The target is a toxin-antitoxin system TumE family protein from Natrialbaceae.

Target sequence: MTKDFGETYAEVQAWAVPSSGRYPDGVKYSMQYGNTGAETIIRYDNFPDHPGTTPHHKHLPNGETTDIEFSGLEALYDRFKQEVCDHGEHW

Starting antibody Fv, with heavy (HC) and light (LC) chains each numbered sequentially: VH: EVQLVESGPGLVKPSETLSLTCTVSRFRIGNYFWTWIRQPPGKGLEWIGGIYSNGKAYYSSWAKSRVTISVDTSKNQFSLKLSSVTAADTAVYYCAREDFFSDHIKGEFALWGQGTLVTVSS VL: DIQMTQSPSSLSASVGDRVTITCQSIKSPEDIYLGWYQQKPGKAPKLLIYETDLLQSGVPSRFSGSGSGTDFTLTISSLQPEDFATYYCAGVDKSTGILTFGQGTKVEIK

The predicted pose of the binder on its target:
């Protein structure tokens, strides 16, 4: 799913994968809010590529990451959507 | 859905510069890894390099001396310039994008252009 | 750049056969991102497998991938007529970000 807000955009993708050490919850997802100058404002993902992070994390523009709780994809999507709206977008 | 289309001259003379543009439509060029891949007729795939939308570029070892990849977010395009071409540079050239943005190049190219043949001939 | 040695260069098989294609690198699964692509004549490549063994969305479940040591395999459990194509592995060295394709395997249906 993609949303175009003009100077910014959001993209949400998720699918089922086998449960594993890489993907212990059996899902892979990426939820990105960025500007058209190609900078990420917020990204939620569970990619296993980040040393020292938990499976579920939020990426910020300065390259910092923070842990986020995972209570299923629907709840995470609602949280992501709310954060995008808090930046002034109409979803 | 997002579409990628390669464009540029189909014929380039030896020693000149091959110049191609990939135009992204139906969505903004976003924060992703954008790549160029070529295939000489009857031969295998060869990765040239790619670029993040912030301008950070990566190249295969053979490409570093001859190739410049650039991105123009205002035009929704990224481009390839390959200098000093020879007949060996005759190929179908593809642009592609990774399916997700991450901090690492993973080679997960799920979105491709249709490809464009560039012939190097006198 | 890492070298991806793919074998065989070509094979012929019957509909229903189990087909295995191998790609070898000097790097093990934890040091490389490994994927598999299918390409039919006149078409752009299609991603089949990513992260060694994960199936891309929309790809039939008869395709699977695995890795052991420096050997990576693509398996087609029951070959179908539409699987007539050329297959490429692609490896990204995690330390450099440089991608290398294998030379390809042409699969022909008898």
């Amino acid at each position: 799913m993609t949303k175009d807000f003009g100077e910014t955009y959001a993209e949400v993708q998720a699918w089922a994968v086998p449960s594993s050490g890489r993907y212990p919850d059996g899902v892979k997802y990426s939820m990105q809010y960025g500007n058209t100058g190609a900078e990420t404002i917020i990204r939620y993902d569970n990619f296993p590529d980040h040393p020292g992070t938990t499976p579920h994390h939020k990426h910020l523009p300065n390259g910092e990451t923070t842990d986020i709780e995972f209570s299923g994809l629907e709840a995470l999507y609602d949280r992501f959507k709310q954060e995008v709206c808090d930046h002034g977008e109409h979803w | 859905e997002v579409q990628l289309v390669e464009s540029g001259p189909g014929l380039v003379k030896p020693s000149e510069t091959l110049s191609l543009t990939c135009t992204v439509s139906r969505f903004r060029i976003g924060n992703y890894f954008w790549t160029w891949i070529r295939q000489p007729p009857g031969k295998g795939l060869e990765w040239i390099g790619g670029i993040y939308s912030n301008g950070k570029a990566y190249y295969s070892s053979w490409a570093k001396s001859r190739v410049t990849i650039s991105v123009d977010t205002s035009k929704n395009q990224f481009s390839l310039k390959l200098s000093s071409v020879t007949a060996a540079d005759t190929a179908v050239y593809y642009c592609a994008r990774e399916d997700f943005f991450s901090d690492h190049i993973k080679g997960e190219f799920a979105l491709w252009g249709q490809g464009t043949l560039v012939t190097v001939s006198s | 750049d890492i070298q991806m040695t793919q074998s065989p260069s070509s094979l012929s098989a019957s509909v229903g056969d189990r087909v295995t294609i191998t790609c070898q690198s000097i790097k093990s699964p934890e040091d490389i991102y490994l994927g598999w692509y299918q390409q039919k004549p006149g078409k752009a490549p299609k991603l089949l497998i990513y992260e060694t063994d994960l199936l891309q969305s929309g790809v039939p479940s008869r395709f699977s991938g695995s890795g052991s040591g420096t050997d990576f395999t693509l398996t087609i459990s029951s070959l179908q007529p539409e699987d007539f194509a050329t297959y490429y592995c692609a490896g990204v060295d995690k330390s450099t970000g440089i991608l290398t394709f294998g030379q390809g395997t042409k699969v022909e249906i008898k």

All structures and binding outcomes here are computed predictions, and none comes from an experiment.

## Candidate 1

Problem: What do HC R28S in CDR-H1 and HC D103P in CDR-H3 do together?

Solution: They are predicted to impair binding. Serine loses arginine's hydrogen bond to the target's G6 backbone, while proline gives up a salt bridge to target R43 and a hydrogen bond to H50. Either loss could matter, and the parent stays.

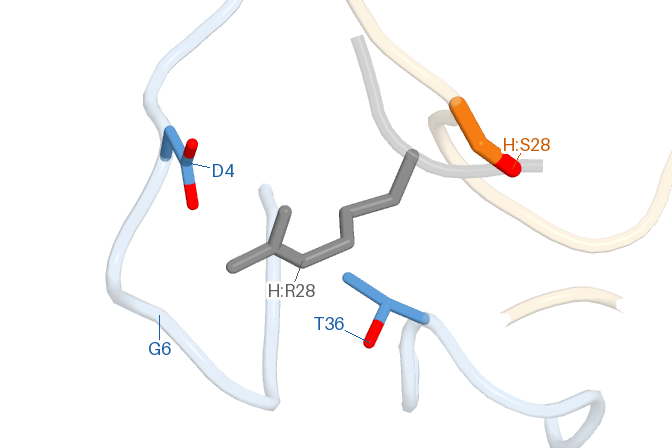
HC R28S near target D4, G6 and T36, with the old side chain gray, the new orange and the target blue. Each close-up shows one of several predicted models, with close polar atoms joined by dashes; only those that persist from model to model count as bonds in the text.

## Candidate 2

Problem: How does HC S53N in CDR-H2 fare?

Solution: Predicted binding is unchanged. Serine rests against target A38, whereas asparagine only grazes T36, G37 and A38, finding no hydrogen-bond partner. The edit is dropped.

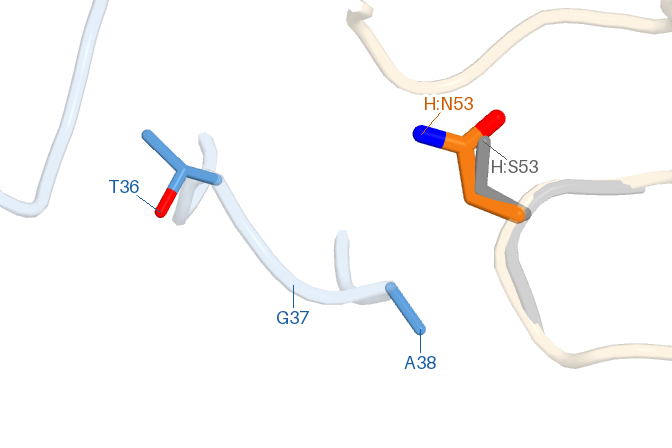
HC S53N beside target T36, G37 and A38.

## Candidate 3

Problem: What follows from HC R28Y and HC Y32R, both in CDR-H1?

Solution: Predicted binding is improved. The new tyrosine keeps the contacts with target G6 and T36, hydrogen-bonds to D4 and lies against Y9. The new arginine turns a hydrogen bond with target E11 into a salt bridge. Broader packing and charge pairing may both help, and the edits enter the parent together.

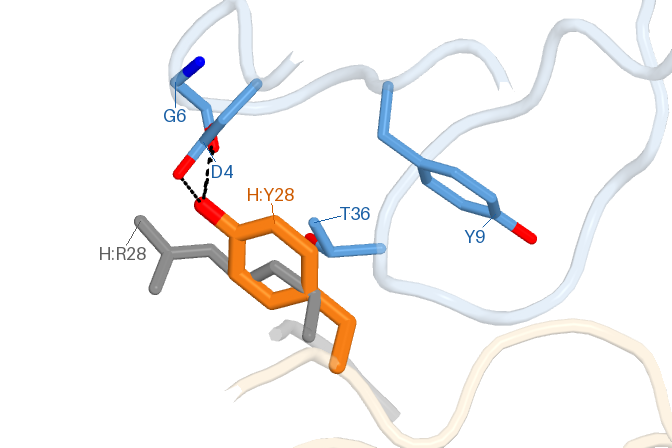
HC R28Y with target D4, G6, Y9 and T36.

## Candidate 4

Problem: What if the reversion HC Y28R accompanies HC D99W in CDR-H3?

Solution: The pair is predicted to be neutral. Arginine trades tyrosine's broad contacts for a salt bridge to target D4. Tryptophan meets target W15 and forms a backbone hydrogen bond to Q13, which aspartate only brushed in this parent. Gains and losses may cancel, and neither edit is kept.

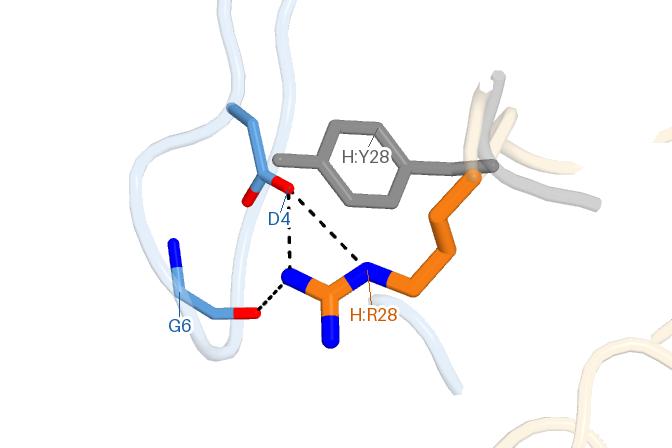
HC Y28R near target D4 and G6, with the old binder overlaid on the new pose.

## Candidate 5

Problem: How does CDR-H3 respond to HC D99N and HC F101P?

Solution: The combination is predicted to be beneficial. Asparagine makes the backbone hydrogen bond to target Q13. Phenylalanine lay against target R43, while proline reaches S30 and Q32 too. Its compact, rigid ring may seat the loop against these strands, though either edit could be responsible. Both are carried forward.

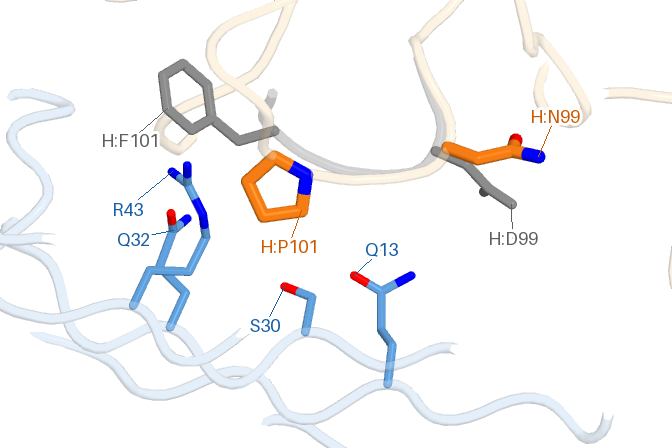
HC F101P and HC D99N with target Q13, S30, Q32 and R43.

## Candidate 6

Problem: Does LC P29A in CDR-L1 matter?

Solution: Predicted binding stays about the same. Neither residue makes steady contact with the target, which probably explains the tolerance. The parent remains.

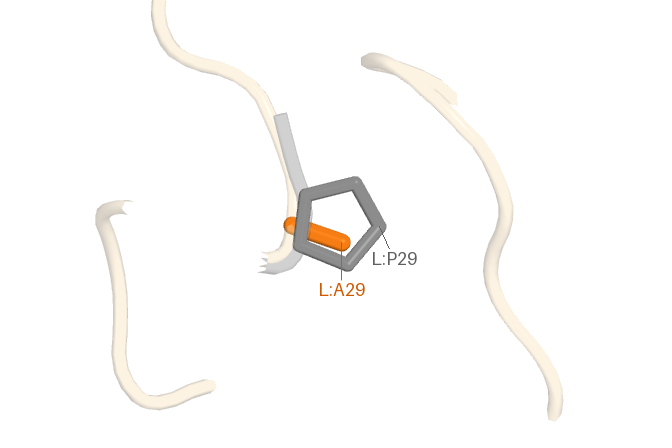
LC P29A, with no target residue close enough to draw.

## Candidate 7

Problem: What happens with HC S53T and the reversion HC P101F?

Solution: Predicted binding is reduced. Threonine touches target A38 just as serine did, but phenylalanine loses proline's contact with S30. HC N31 also loses its backbone hydrogen bond to target Q32. The bulkier ring is the likelier cause, and both edits are discarded.

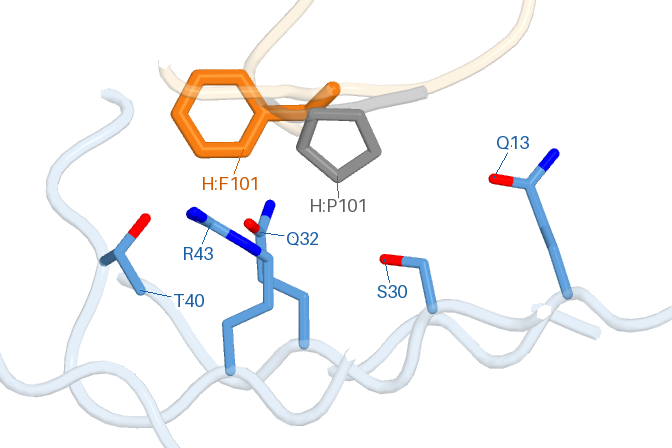
HC P101F with target Q13, S30, Q32 and R43.

## Candidate 8

Problem: What comes of HC G30H in CDR-H1 with HC P101R?

Solution: They are predicted to be strongly deleterious. Histidine adds packing with target Y9, T36 and A38, but neighboring HC F27 loses T2 and Y9. Arginine, replacing proline, brings positive charge close to target R43. Repulsion and a disturbed CDR-H1 may both contribute, and the parent stands.

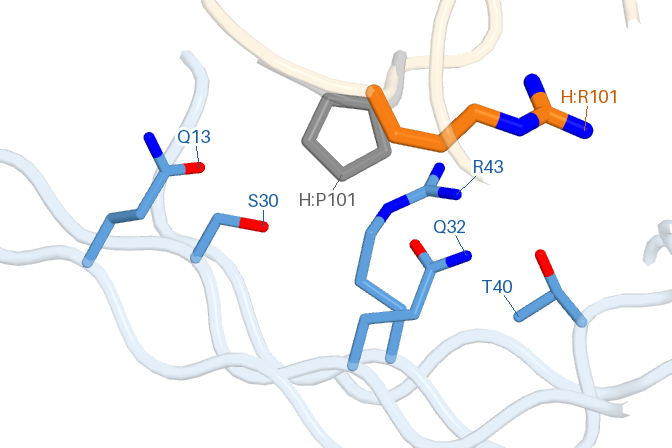
HC P101R with target S30, Q32 and R43.

## Candidate 9

Problem: What is the effect of HC H104V in CDR-H3?

Solution: This edit is predicted to improve binding. Valine lies against target D49, as histidine did, so that contact alone does not explain the gain. Elsewhere, HC F27 gains target K3, and HC F100 exchanges S30 for Y29, suggesting a subtle reseating. Valine joins the parent.

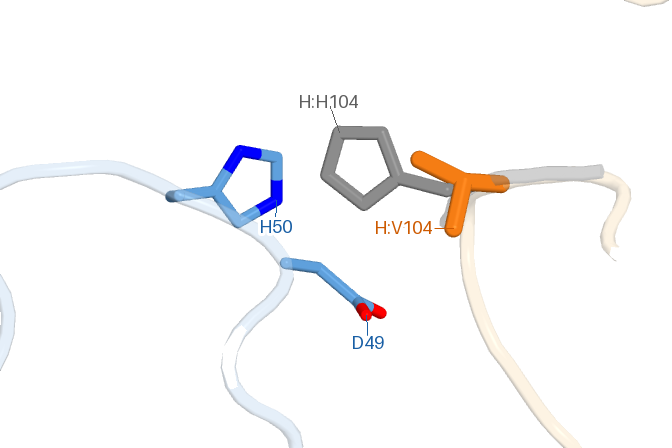
HC H104V beside target D49 and H50.

## Candidate 10

Problem: How does HC S102R in CDR-H3 compare with the parent?

Solution: It is predicted to be deleterious. Arginine keeps the contact with target F47 and replaces serine's hydrogen bond to D49 with a salt bridge, but it also approaches positive K28. HC N31 loses its backbone hydrogen bonds to target Y9 and Q32. These costs apparently outweigh the new bridge, so serine stays.

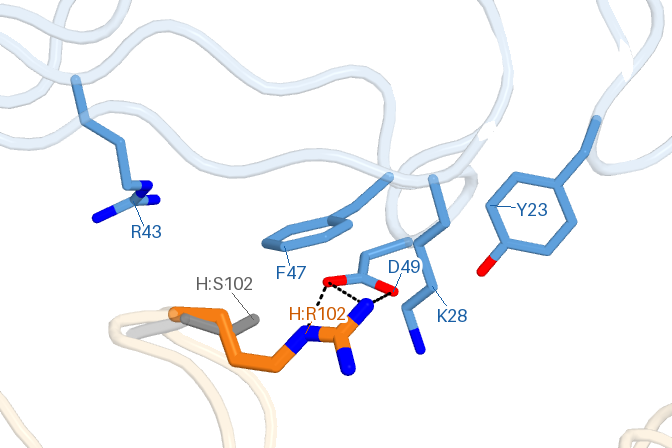
HC S102R among target K28, F47 and D49.

## Candidate 11

Problem: What does HC V104G do?

Solution: Predicted binding is sharply reduced. Glycine loses valine's contact with target D49, and CDR-H1 loses hydrogen bonds to G6 and Q32. Removing the branched side chain may leave CDR-H3 too flexible. Valine is retained.

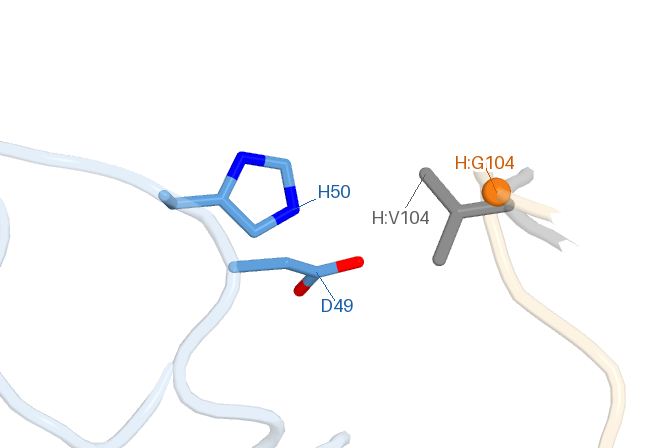
HC V104G near target D49 and H50.

## Candidate 12

Problem: Does LC Y33H in CDR-L1 shift the outcome?

Solution: It is predicted to be neutral. Tyrosine only skims target D49 in this parent, so little seems lost when histidine makes no lasting contact. The edit is not adopted.

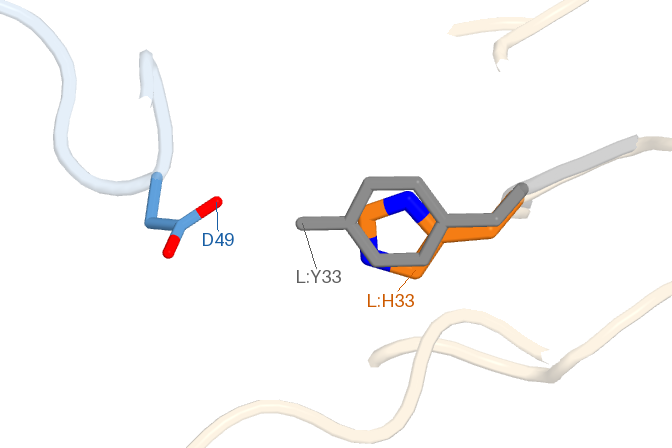
LC Y33H near target D49.

## Candidate 13

Problem: How does the framework edit LC Y50R fare?

Solution: It is predicted to impair binding severely. Tyrosine rests against target W15, whereas arginine abandons that contact and sits near K28. Lost aromatic packing and charge repulsion are plausible causes. Tyrosine stays.

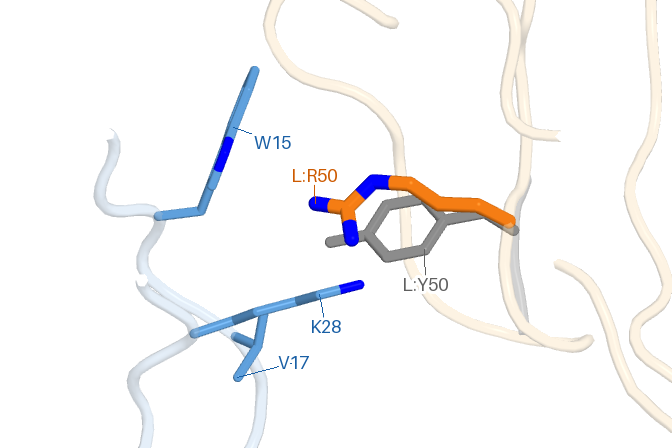
LC Y50R with target W15, V17 and K28.

## Candidate 14

Problem: What results from HC F100W and HC P101Y in CDR-H3?

Solution: Predicted binding is reduced. Tryptophan keeps phenylalanine's contacts with target Q13, W15, K28, Y29 and F47, and adds S30. Tyrosine, however, loses proline's contact with target S30 and its backbone hydrogen bond to R43. CDR-H1 sheds contacts too, so the larger rings may displace the binder. Neither is kept.

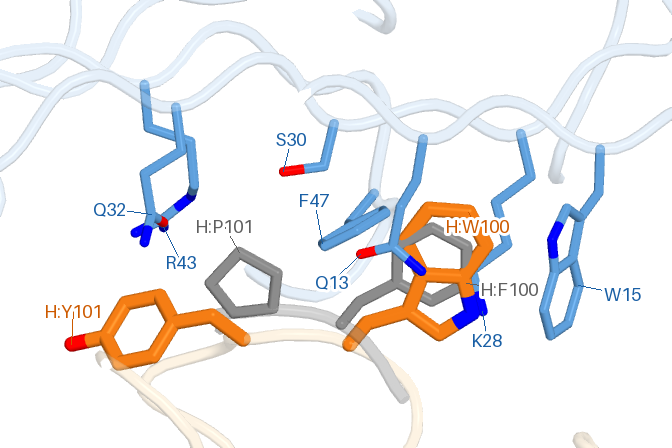
HC F100W and HC P101Y with target W15, S30, R43 and F47.

## Candidate 15

Problem: What if HC F100Q is paired with LC Y50E?

Solution: The pair is predicted to be deleterious. Glutamine hydrogen-bonds to target S30 but loses Q13, K28 and Y29. Glutamate forms a salt bridge with target K28 but leaves W15. The new polar bonds seem a poor exchange for aromatic packing, and the parent is retained.

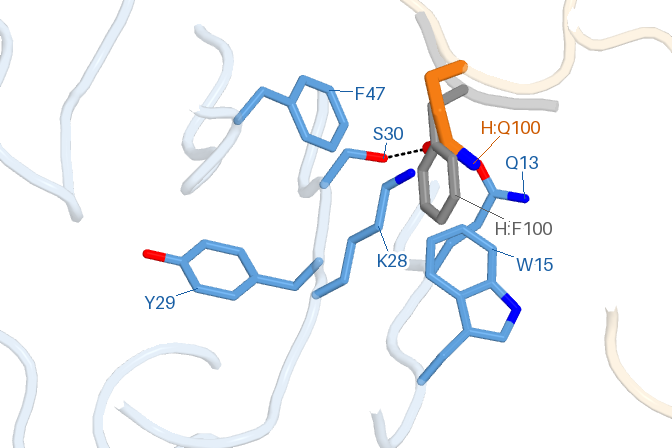
HC F100Q among target W15, K28, S30 and F47.

## Candidate 16

Problem: How do HC R97Y in CDR-H3 and LC Y50F act together?

Solution: They are predicted to impair binding greatly. Arginine lay at the edge of target E11, and tyrosine makes no steady contact in its place. Phenylalanine at LC 50 touches target K28 instead of W15. HC F27 also loses target T2, K3 and Y9, hinting at a wider shift that cannot be pinned on either edit. Both are dropped.

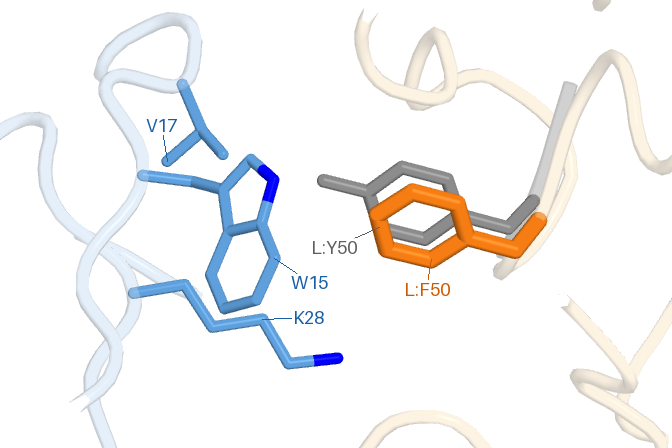
LC Y50F with target W15, V17 and K28.

## Candidate 17

Problem: What follows from HC F27Y in CDR-H1 and HC N99T?

Solution: Predicted binding falls steeply. Tyrosine keeps target T2 but loses K3 and Y9, while threonine keeps the backbone bond to Q13 but loses W15. HC N31 also loses its backbone hydrogen bonds. The added hydroxyl or threonine's branching may disturb a close fit, and the parent stays.

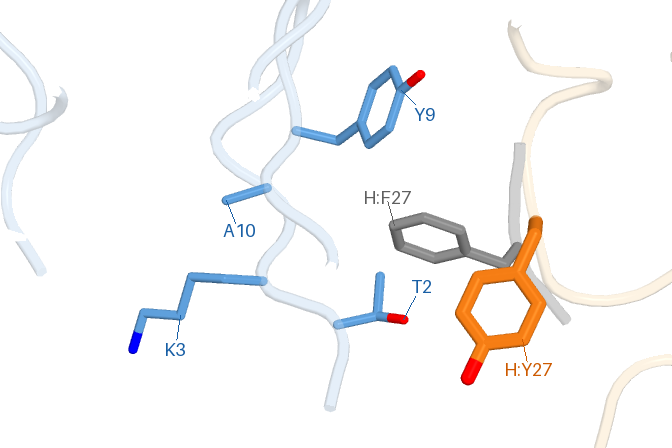
HC F27Y with target T2, K3 and Y9.

## Candidate 18

Problem: What happens when HC P101F comes with LC Y33P?

Solution: The combination is predicted to be strongly deleterious. Phenylalanine still touches target R43 but loses S30, Q32 and the backbone hydrogen bond. Proline at LC 33 removes only a faint contact with target D49, though it could distort CDR-L1. Neither edit is carried forward.

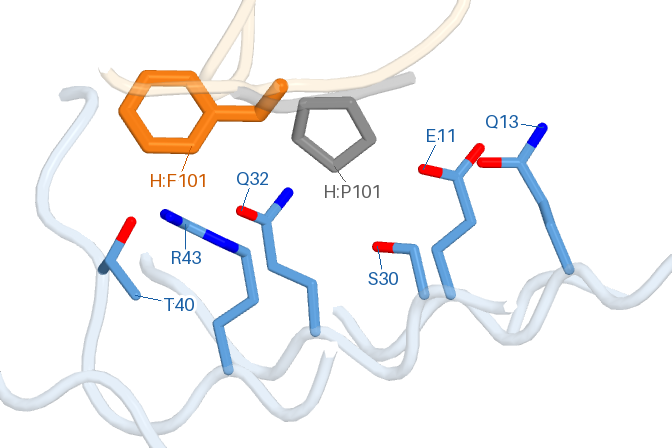
HC P101F with target S30, Q32 and R43.

## What the target wants

The best design is candidate 9, carrying HC R28Y, Y32R, D99N, F101P and H104V. Its predicted binding is far better than the start's, and its interface is modelled with confidence.

Final sequence: VH: EVQLVESGPGLVKPSETLSLTCTVSRFYIGNRFWTWIRQPPGKGLEWIGGIYSNGKAYYSSWAKSRVTISVDTSKNQFSLKLSSVTAADTAVYYCARENFPSDVIKGEFALWGQGTLVTVSS VL: DIQMTQSPSSLSASVGDRVTITCQSIKSPEDIYLGWYQQKPGKAPKLLIYETDLLQSGVPSRFSGSGSGTDFTLTISSLQPEDFATYYCAGVDKSTGILTFGQGTKVEIK

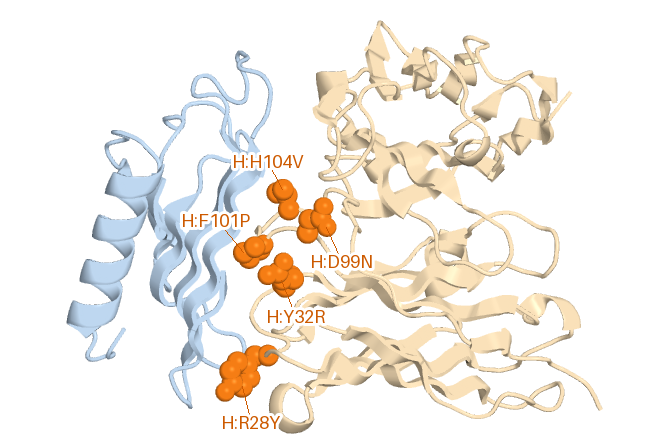
The final complex, with the target pale blue, the binder pale orange and side chains that differ from the start as orange spheres.

In CDR-H1, the predictions favor phenylalanine at HC 27 against target T2, K3 and Y9, tyrosine at HC 28 beside D4, and arginine at HC 32 opposite E11. In CDR-H3, they favor asparagine at HC 99 by target Q13, phenylalanine at HC 100 by W15 and F47, and compact proline at HC 101 against S30, Q32 and R43. Most of this evidence comes from paired edits.

Single edits support small, polar serine at HC 102 and valine at HC 104, both beside target D49, and tyrosine at LC 50 against W15. The model also retains salt bridges from HC E108, LC E51 and LC D53 to the target's basic K28 and R22 patch, although these positions go untested.

The predictions argue against adding positive charge near target K28 or R43, placing bulky residues at HC 101, using glycine at HC 104, and trading the aromatic packing around target W15 for polar bonds.